# Mutating a minibinder against a Neisseriaceae phage tail assembly protein

The binder covers a largely helical surface on a phage tail assembly protein from Neisseriaceae, where exposed leucine, methionine and valine side chains lie among charged ones. It is an 84-residue minibinder that meets this surface with five strands and their loops. All structures and binding outcomes here are computed predictions, not measurements.

Target sequence: MAKLKFQPNPTFKLLVSVPIAGQLEDEEVTFTVKYLTRKQLGEMVEKADESLYDYLCRSLKYLVVGWDLDVEFNEQNLDILLDNYPQIPERFKDKYLKEYLGNAEKN

Starting binder sequence: MKYLRIRIRLGLTQIKVKIEIKKDLSIEEAAELVTKAVREEYPKAELVAGVEFEKENRKGFLFMFEDPDYPDRDIMVFAKIVDD

Modelled complex:
Amino acid sequence: MAKLKFQPNPTFKLLVSVPIAGQLEDEEVTFTVKYLTRKQLGEMVEKADESLYDYLCRSLKYLVVGWDLDVEFNEQNLDILLDNYPQIPERFKDKYLKEYLGNAEKN
Amino acid sequence: MKYLRIRIRLGLTQIKVKIEIKKDLSIEEAAELVTKAVREEYPKAELVAGVEFEKENRKGFLFMFEDPDYPDRDIMVFAKIVDD
């Protein structure tokens, strides 16, 4: 059986490290995220009049479909998480793009 | 008038560059222009990955650079061909 799937998994797990005020060690959250095909990558383009933070949040909200946190995954709780941890959007984006661009060797 | 709209991001730092172009670009041509733009701020940056995509019938590009001065972060670049 070939090792490469003709249709990739629709989602994968993404581990994101989150700095915590007053703490040396980061905490981690695992998101379940959409796998974007090359044709879908255009959805991740920054809009002309969009602030960097708004772009990073919109991008995250588009990609994330679940998490390992001990509360229900929904839009309200995601908004609360991002407000509580404003570094999540940029760390998420870096980790996602690195996995996306570097992932050819892992499969 | 066509431009290559370049957004260079390292963490929460973003540099916006716009370069006039006369035609559509191959990924190789875009990489050359993007690398020159990236190196104006990050002189040691090296291109390590890239992909071409399409949005609204225009080419876009995603590039990743590594810079030894910033070993814990990659430089991420989105570039898109746009009309004025």

Each step mutates the reference, meaning the best design so far, which is initially the starting binder.

## E54Q/M64Y

Binder Glu54, on strand 3, grazes target Lys39, while Met64, on strand 4, rests against target Lys98 and Leu101. On this prediction, E54Q/M64Y would make binding weaker, so it is dropped. The variant has no reliable pose. An aromatic ring may be too bulky at position 64, though neither mutation is tested alone.

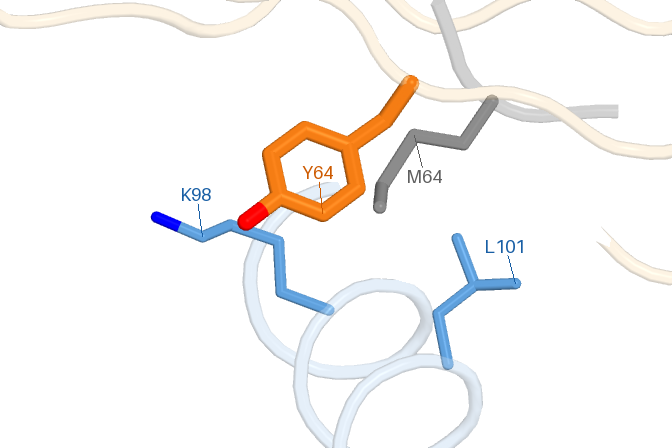
M64Y beside target Lys98 and Leu101, with the old side chain gray, the new one orange and target residues blue. Each close-up shows one of several predicted models, with close polar atoms joined by dashes; the description keeps to bonds found in a majority of the models.

## R9G/K55S

On binder strand 1, Arg9 touches target Leu52 and Lys93 and forms a salt bridge with Asp94. Binder Lys55, on strand 3, meets target Gly42. If R9G/K55S is introduced, the predicted verdict is impaired binding, and the reference stands. No dependable complex emerges. Glycine may loosen the strand as well as remove its side-chain contacts.

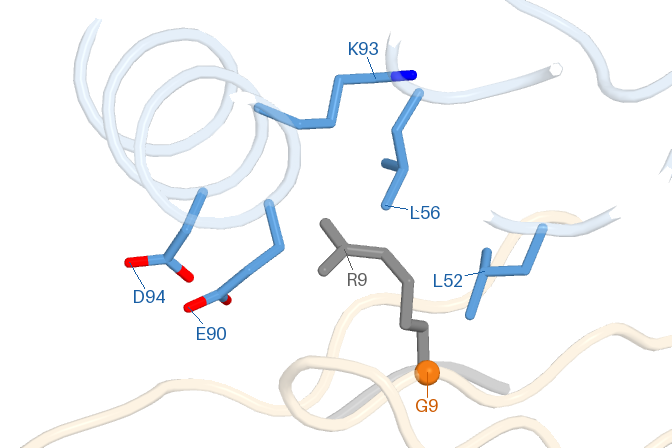
R9G with target Leu52, Lys93 and Asp94.

## V51I/D74G/F78Y

Binder Val51 (strand 3) contacts target Arg38 and Leu101, loop residue Asp74 pairs with target Lys98, and Phe78 (strand 5) covers target Met44, Val45 and Leu97. V51I/D74G/F78Y is expected to render the binder less potent and is not kept. Its placement is uncertain. Extra bulk at 51 or a hydroxyl against the nonpolar patch could be responsible.

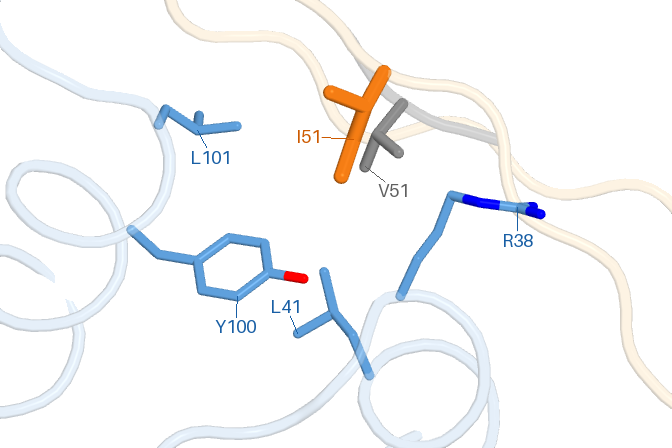
V51I with target Arg38, Leu41, Tyr100 and Leu101.

## F63M/M76I

Binder Phe63 (strand 4) makes no lasting target contact, while Met76 (strand 5) lies against target Leu97 and Lys98. Modelled binding under F63M/M76I is impaired, so the reference is unchanged. With no trustworthy pose, the cause is unclear, and it could lie in the binder's own packing around position 63.

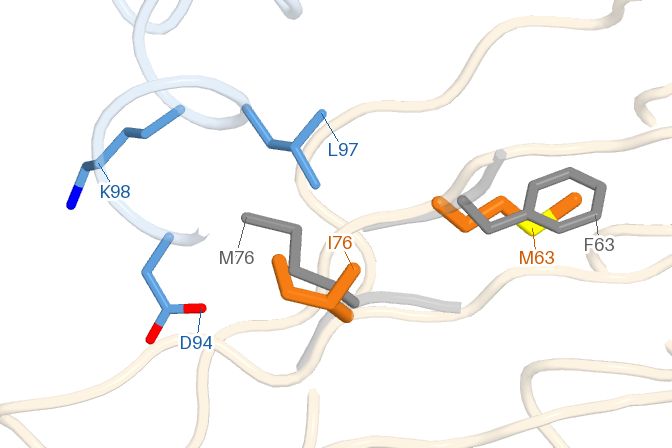
M76I and F63M with target Asp94, Leu97 and Lys98.

## R73K/F78S

Binder loop residue Arg73 bridges to target Glu90 and Asp94, close to the like-charged Arg91. Binder Phe78 sits on target Met44, Val45 and Leu97. With R73K/F78S introduced, computed affinity holds about steady, and the reference stays.

Lys73 has no stable partner, Ser78 hydrogen-bonds to target Glu46, and binder Arg9 and Leu62 lose some packing. The hydrogen bond may compensate in part, but the contacts do not explain why so much loss is tolerated.

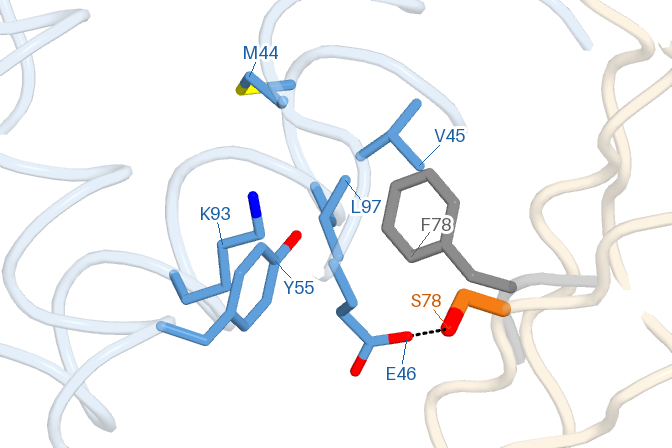
F78S with target Met44, Val45, Glu46 and Leu97.

## Q14I/M76T

Binder Gln14 (strand 2) hydrogen-bonds to target Glu46 and touches Leu52, and binder Met76 contacts target Leu97 and Lys98. Compared with the reference, Q14I/M76T produces roughly equivalent predicted binding and is not adopted.

Ile14 retains target Leu52, and Thr76 retains Leu97. New contacts elsewhere, including a salt bridge from binder Glu66 to target Lys98, plausibly offset the losses.

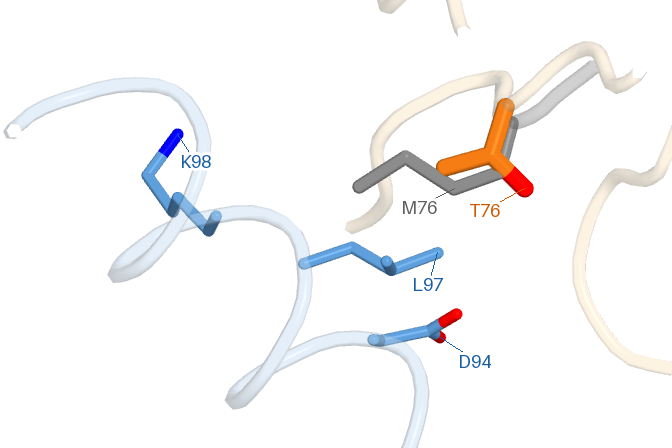
M76T with target Asp94, Leu97 and Lys98.

## L12M/M64I/D74Q

Binder loop residue Leu12 leans on target Glu90, Met64 on target Lys98 and Leu101, and Asp74 pairs with that same lysine. On this prediction, L12M/M64I/D74Q would make binding much weaker, and it is discarded. No convincing pose results. Reshaping two nonpolar contacts at once may spoil the fit.

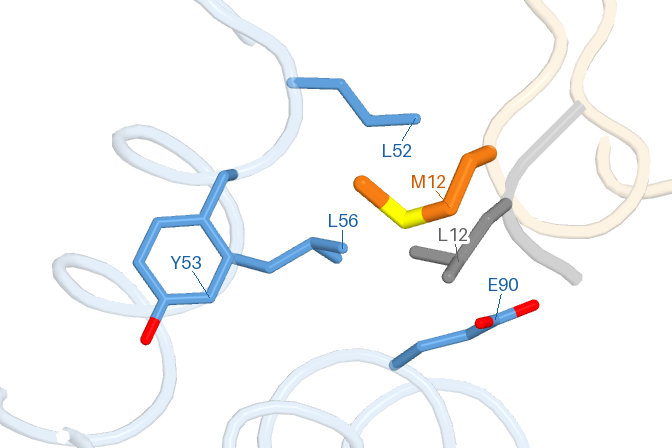
L12M with target Leu52, Tyr53, Leu56 and Glu90.

## R5Q/Q14E/A49T

Binder Arg5 (strand 1) hydrogen-bonds to the backbone of target Glu46, Gln14 contacts target Glu46 and Leu52, and Ala49 (strand 3) abuts target Leu101. If R5Q/Q14E/A49T is introduced, the computed verdict for binding is severe impairment, so the reference remains. The new contacts cannot be read reliably, but removing a positive charge and adding a negative one near Glu46 probably causes repulsion.

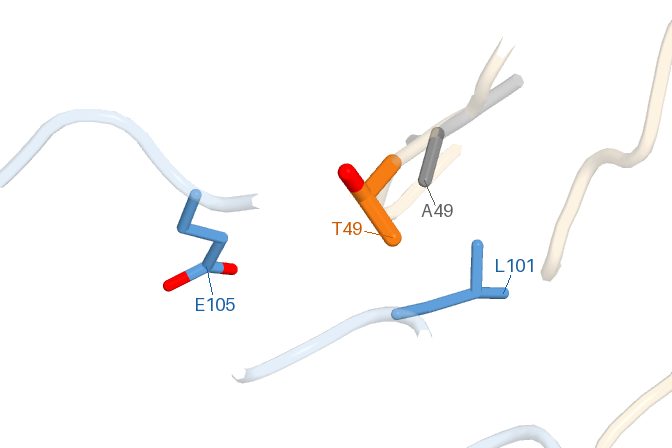
A49T with target Leu101 and Glu105.

## R5F/R7L/A49E

On binder strand 1, Arg5 reaches the backbone of target Glu46 and Arg7 pairs with its carboxylate. Binder Ala49 touches target Leu101. R5F/R7L/A49E is predicted to render the binder far less potent and is set aside. The complex is poorly defined. Glu46 presumably loses both arginine partners, while an acid at 49 would face a nonpolar leucine.

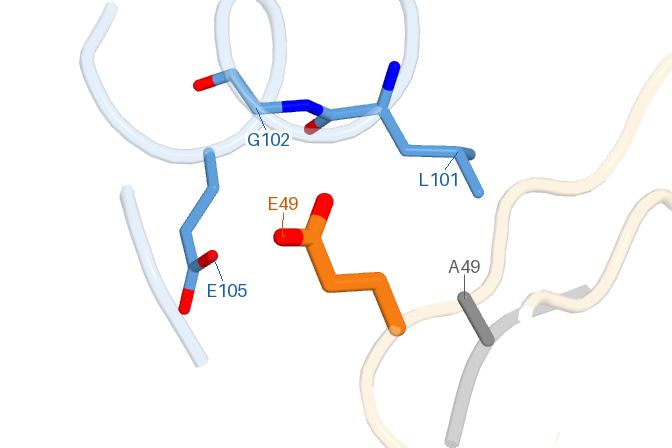
A49E with target Leu101, Gly102 and Glu105.

## M76N/F78W

On binder strand 5, Met76 contacts target Leu97 and Lys98, and Phe78 covers target Met44, Val45 and Leu97. Predicted binding under M76N/F78W is improved, and this design becomes the reference.

Trp78 lies against target Leu41, Met44 and Val45. Asn76 still touches target Leu97, which binder Met64 now reaches too. The larger ring likely fills the hydrophobic patch better, although the gain belongs to the pair.

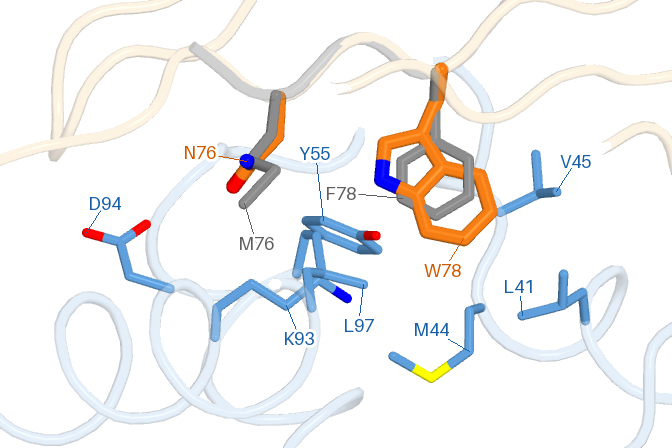
F78W and M76N with target Leu41, Met44, Val45 and Leu97.

## L12N/Q14K/D74W

In the reference, binder Leu12 meets target Glu90 through packing and a backbone hydrogen bond, Gln14 contacts target Glu46 and Leu52, and Asp74 pairs with target Lys98. With L12N/Q14K/D74W introduced, modelled affinity falls sharply, and the mutations are dropped. The binder finds no settled position. A polar residue at 12 or a bulky ring at 74 may disrupt the loop contacts.

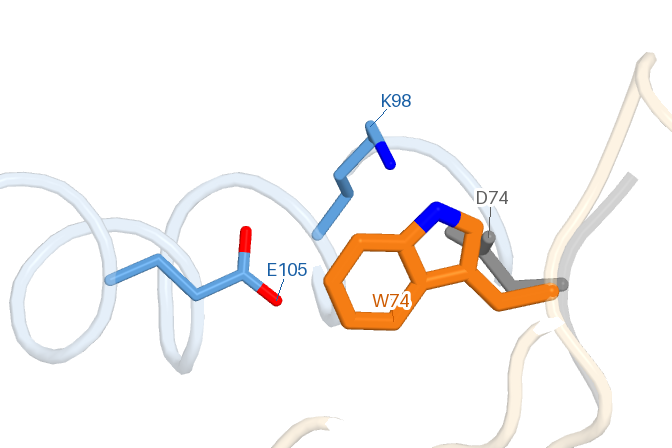
D74W, laid onto the earlier design's pose, with target Lys98 and Glu105.

## R7Q/L62E/R73K

Binder Arg7 and Arg73 form salt bridges with target Glu46 and Asp94, respectively, and Leu62 (strand 4) nestles against target Leu97 and Leu101. Compared with the reference, R7Q/L62E/R73K produces much looser predicted binding and is rejected. There is no reliable pose to inspect. Because R73K is tolerated alongside F78S, likelier causes are a carboxylate buried against two leucines and the loss of Arg7's charge.

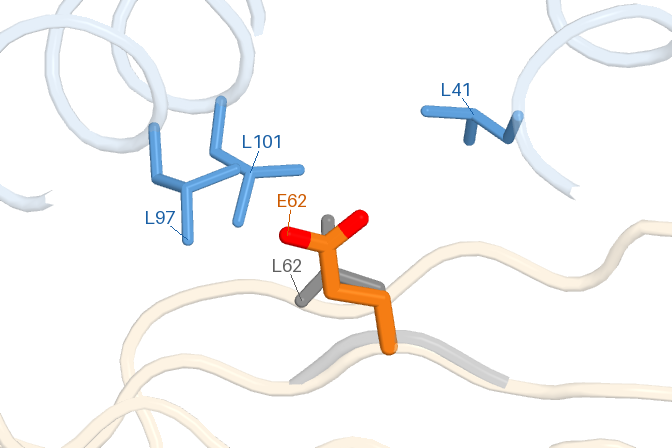
L62E, laid onto the earlier design's pose, with target Leu41, Leu97 and Leu101.

## K55Y/M64R/D74G

Binder Lys55 touches target Gly42 and pairs with Glu43. Binder Met64 spans target Leu97, Lys98 and Leu101, and Asp74 bridges to that lysine. On this prediction, K55Y/M64R/D74G would make binding stronger, and all three mutations join the reference.

Binder Tyr55 rests on target Val45. Arg64 runs along target Lys98 and engages Asp94 through a salt bridge and a hydrogen bond to its backbone. Binder Asn76 and the Gly74 backbone also hydrogen-bond to Asp94, while binder Arg9 switches from it to target Glu46. This polar network probably underlies the gain. D74G also occurs in an earlier losing step, so its value may depend on the accompanying mutations.

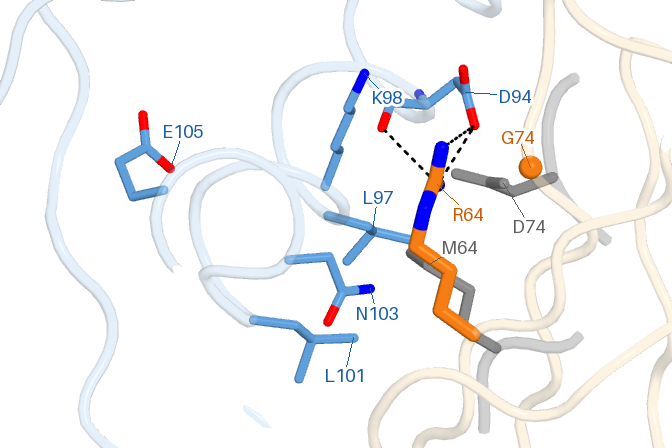
M64R and D74G with target Asp94, Leu97, Lys98 and Leu101.

## R9Q/Q14R/K16R

Binder Arg9 now pairs with target Glu46 and touches Leu52. On binder strand 2, Gln14 only brushes those residues and Lys16 has no regular partner. If R9Q/Q14R/K16R is introduced, the predicted verdict for binding is improvement, and the set is carried forward.

Arg14 and Arg16 both form salt bridges with target Glu46, and Arg14 also covers Leu52, while Gln9 only skims the surface. Strand 2 seems to take over Arg9's role and concentrate positive charge around the glutamate.

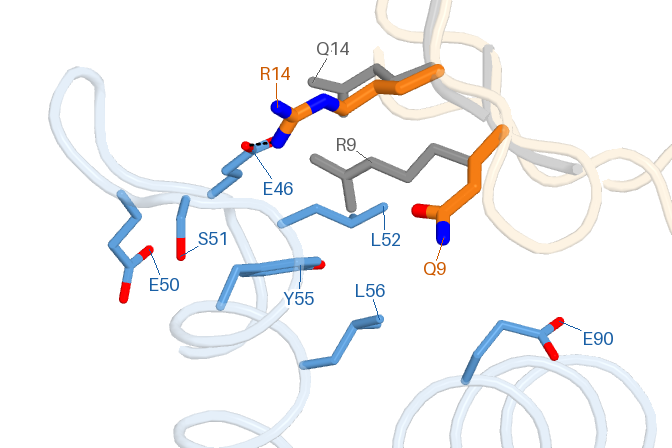
R9Q and Q14R with target Glu46, Leu52, Tyr55, Leu56 and Glu90.

## R7A/K59A/Y70F

Binder Arg7 pairs with target Glu46 and lies against the target's Tyr55. Binder Lys59 (strand 4) and Tyr70 (loop) make no persistent target contact. R7A/K59A/Y70F is expected to leave the binder about equally potent, so the reference is retained.

None of the new residues holds a target contact, though binder Lys80 gains one with target Val45. Binder Arg14 and Arg16 may suffice for Glu46, which would explain why losing Arg7 is tolerated here.

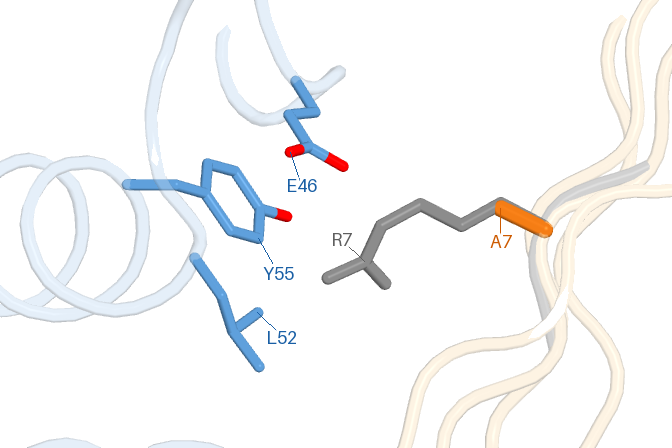
R7A with target Glu46, Leu52 and Tyr55.

## F53V/L62F/R64W

Binder Phe53 (strand 3) spreads over target Arg38, Leu41, Gly42 and Val45. Binder Leu62 meets target Leu97 and Leu101, and Arg64 engages target Asp94 and Lys98. Computed binding under F53V/L62F/R64W is greatly impaired, and the reference stands. No credible pose is found. Valine may leave a gap, phenylalanine may crowd the leucines, and tryptophan cannot keep the salt bridge, but these effects are not separated.

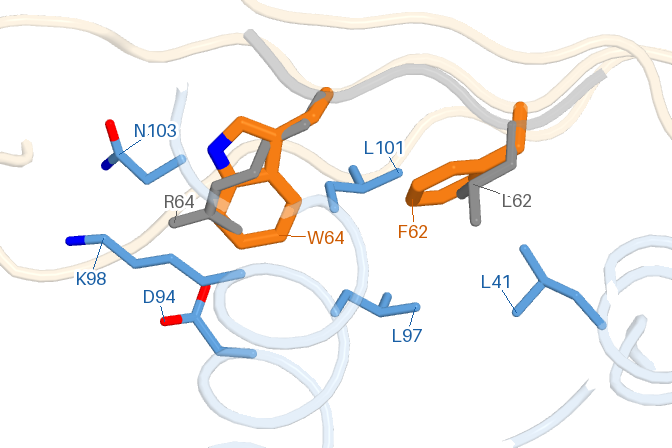
R64W and L62F with target Asp94, Leu97, Lys98 and Leu101.

## The resulting design and the target's preferences

The best design carries R9Q/Q14R/K16R/K55Y/M64R/D74G/M76N/F78W. It is predicted to bind far better than the start, with a confidently modelled interface.

Final binder sequence: MKYLRIRIQLGLTRIRVKIEIKKDLSIEEAAELVTKAVREEYPKAELVAGVEFEYENRKGFLFRFEDPDYPDRGINVWAKIVDD

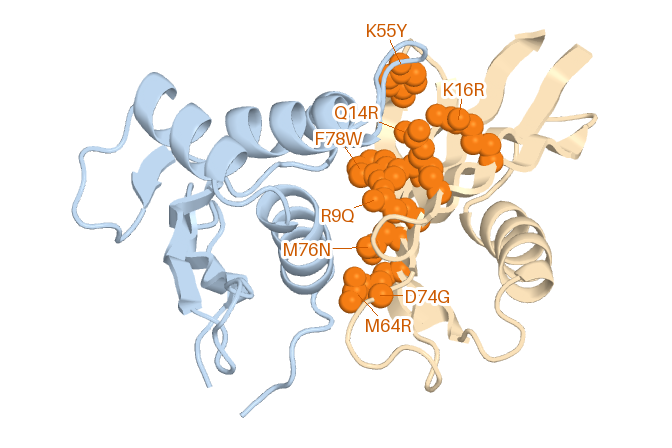
The whole final complex, with the target pale blue, the binder pale orange and side chains that differ from the start as orange spheres.

The predictions favor a nonpolar center. Aromatic side chains at binder positions 53, 55 and 78 gather around target Val45, with Phe53 extending to Leu41 and Trp78 to Met44 and Leu97. The binder's compact Ala49, Val51 and Leu62 fit against target Leu101.

They also favor several partners for each of two target acids. Glu46 takes arginines at binder positions 14 and 16, after which Arg7 appears dispensable. Asp94 takes binder Arg64, with hydrogen bonds from Asn76 and the Gly74 backbone. Nearby, binder Leu12 and Arg73 hold target Glu90.

The predictions disfavor acids at binder positions 14, 49 and 62, aromatic rings at 62 and 64, glycine at 9, shrinking Phe53, replacing Leu12, and leaving target Glu46 short of positive partners. Because every step combines mutations, these single-position preferences remain inferences.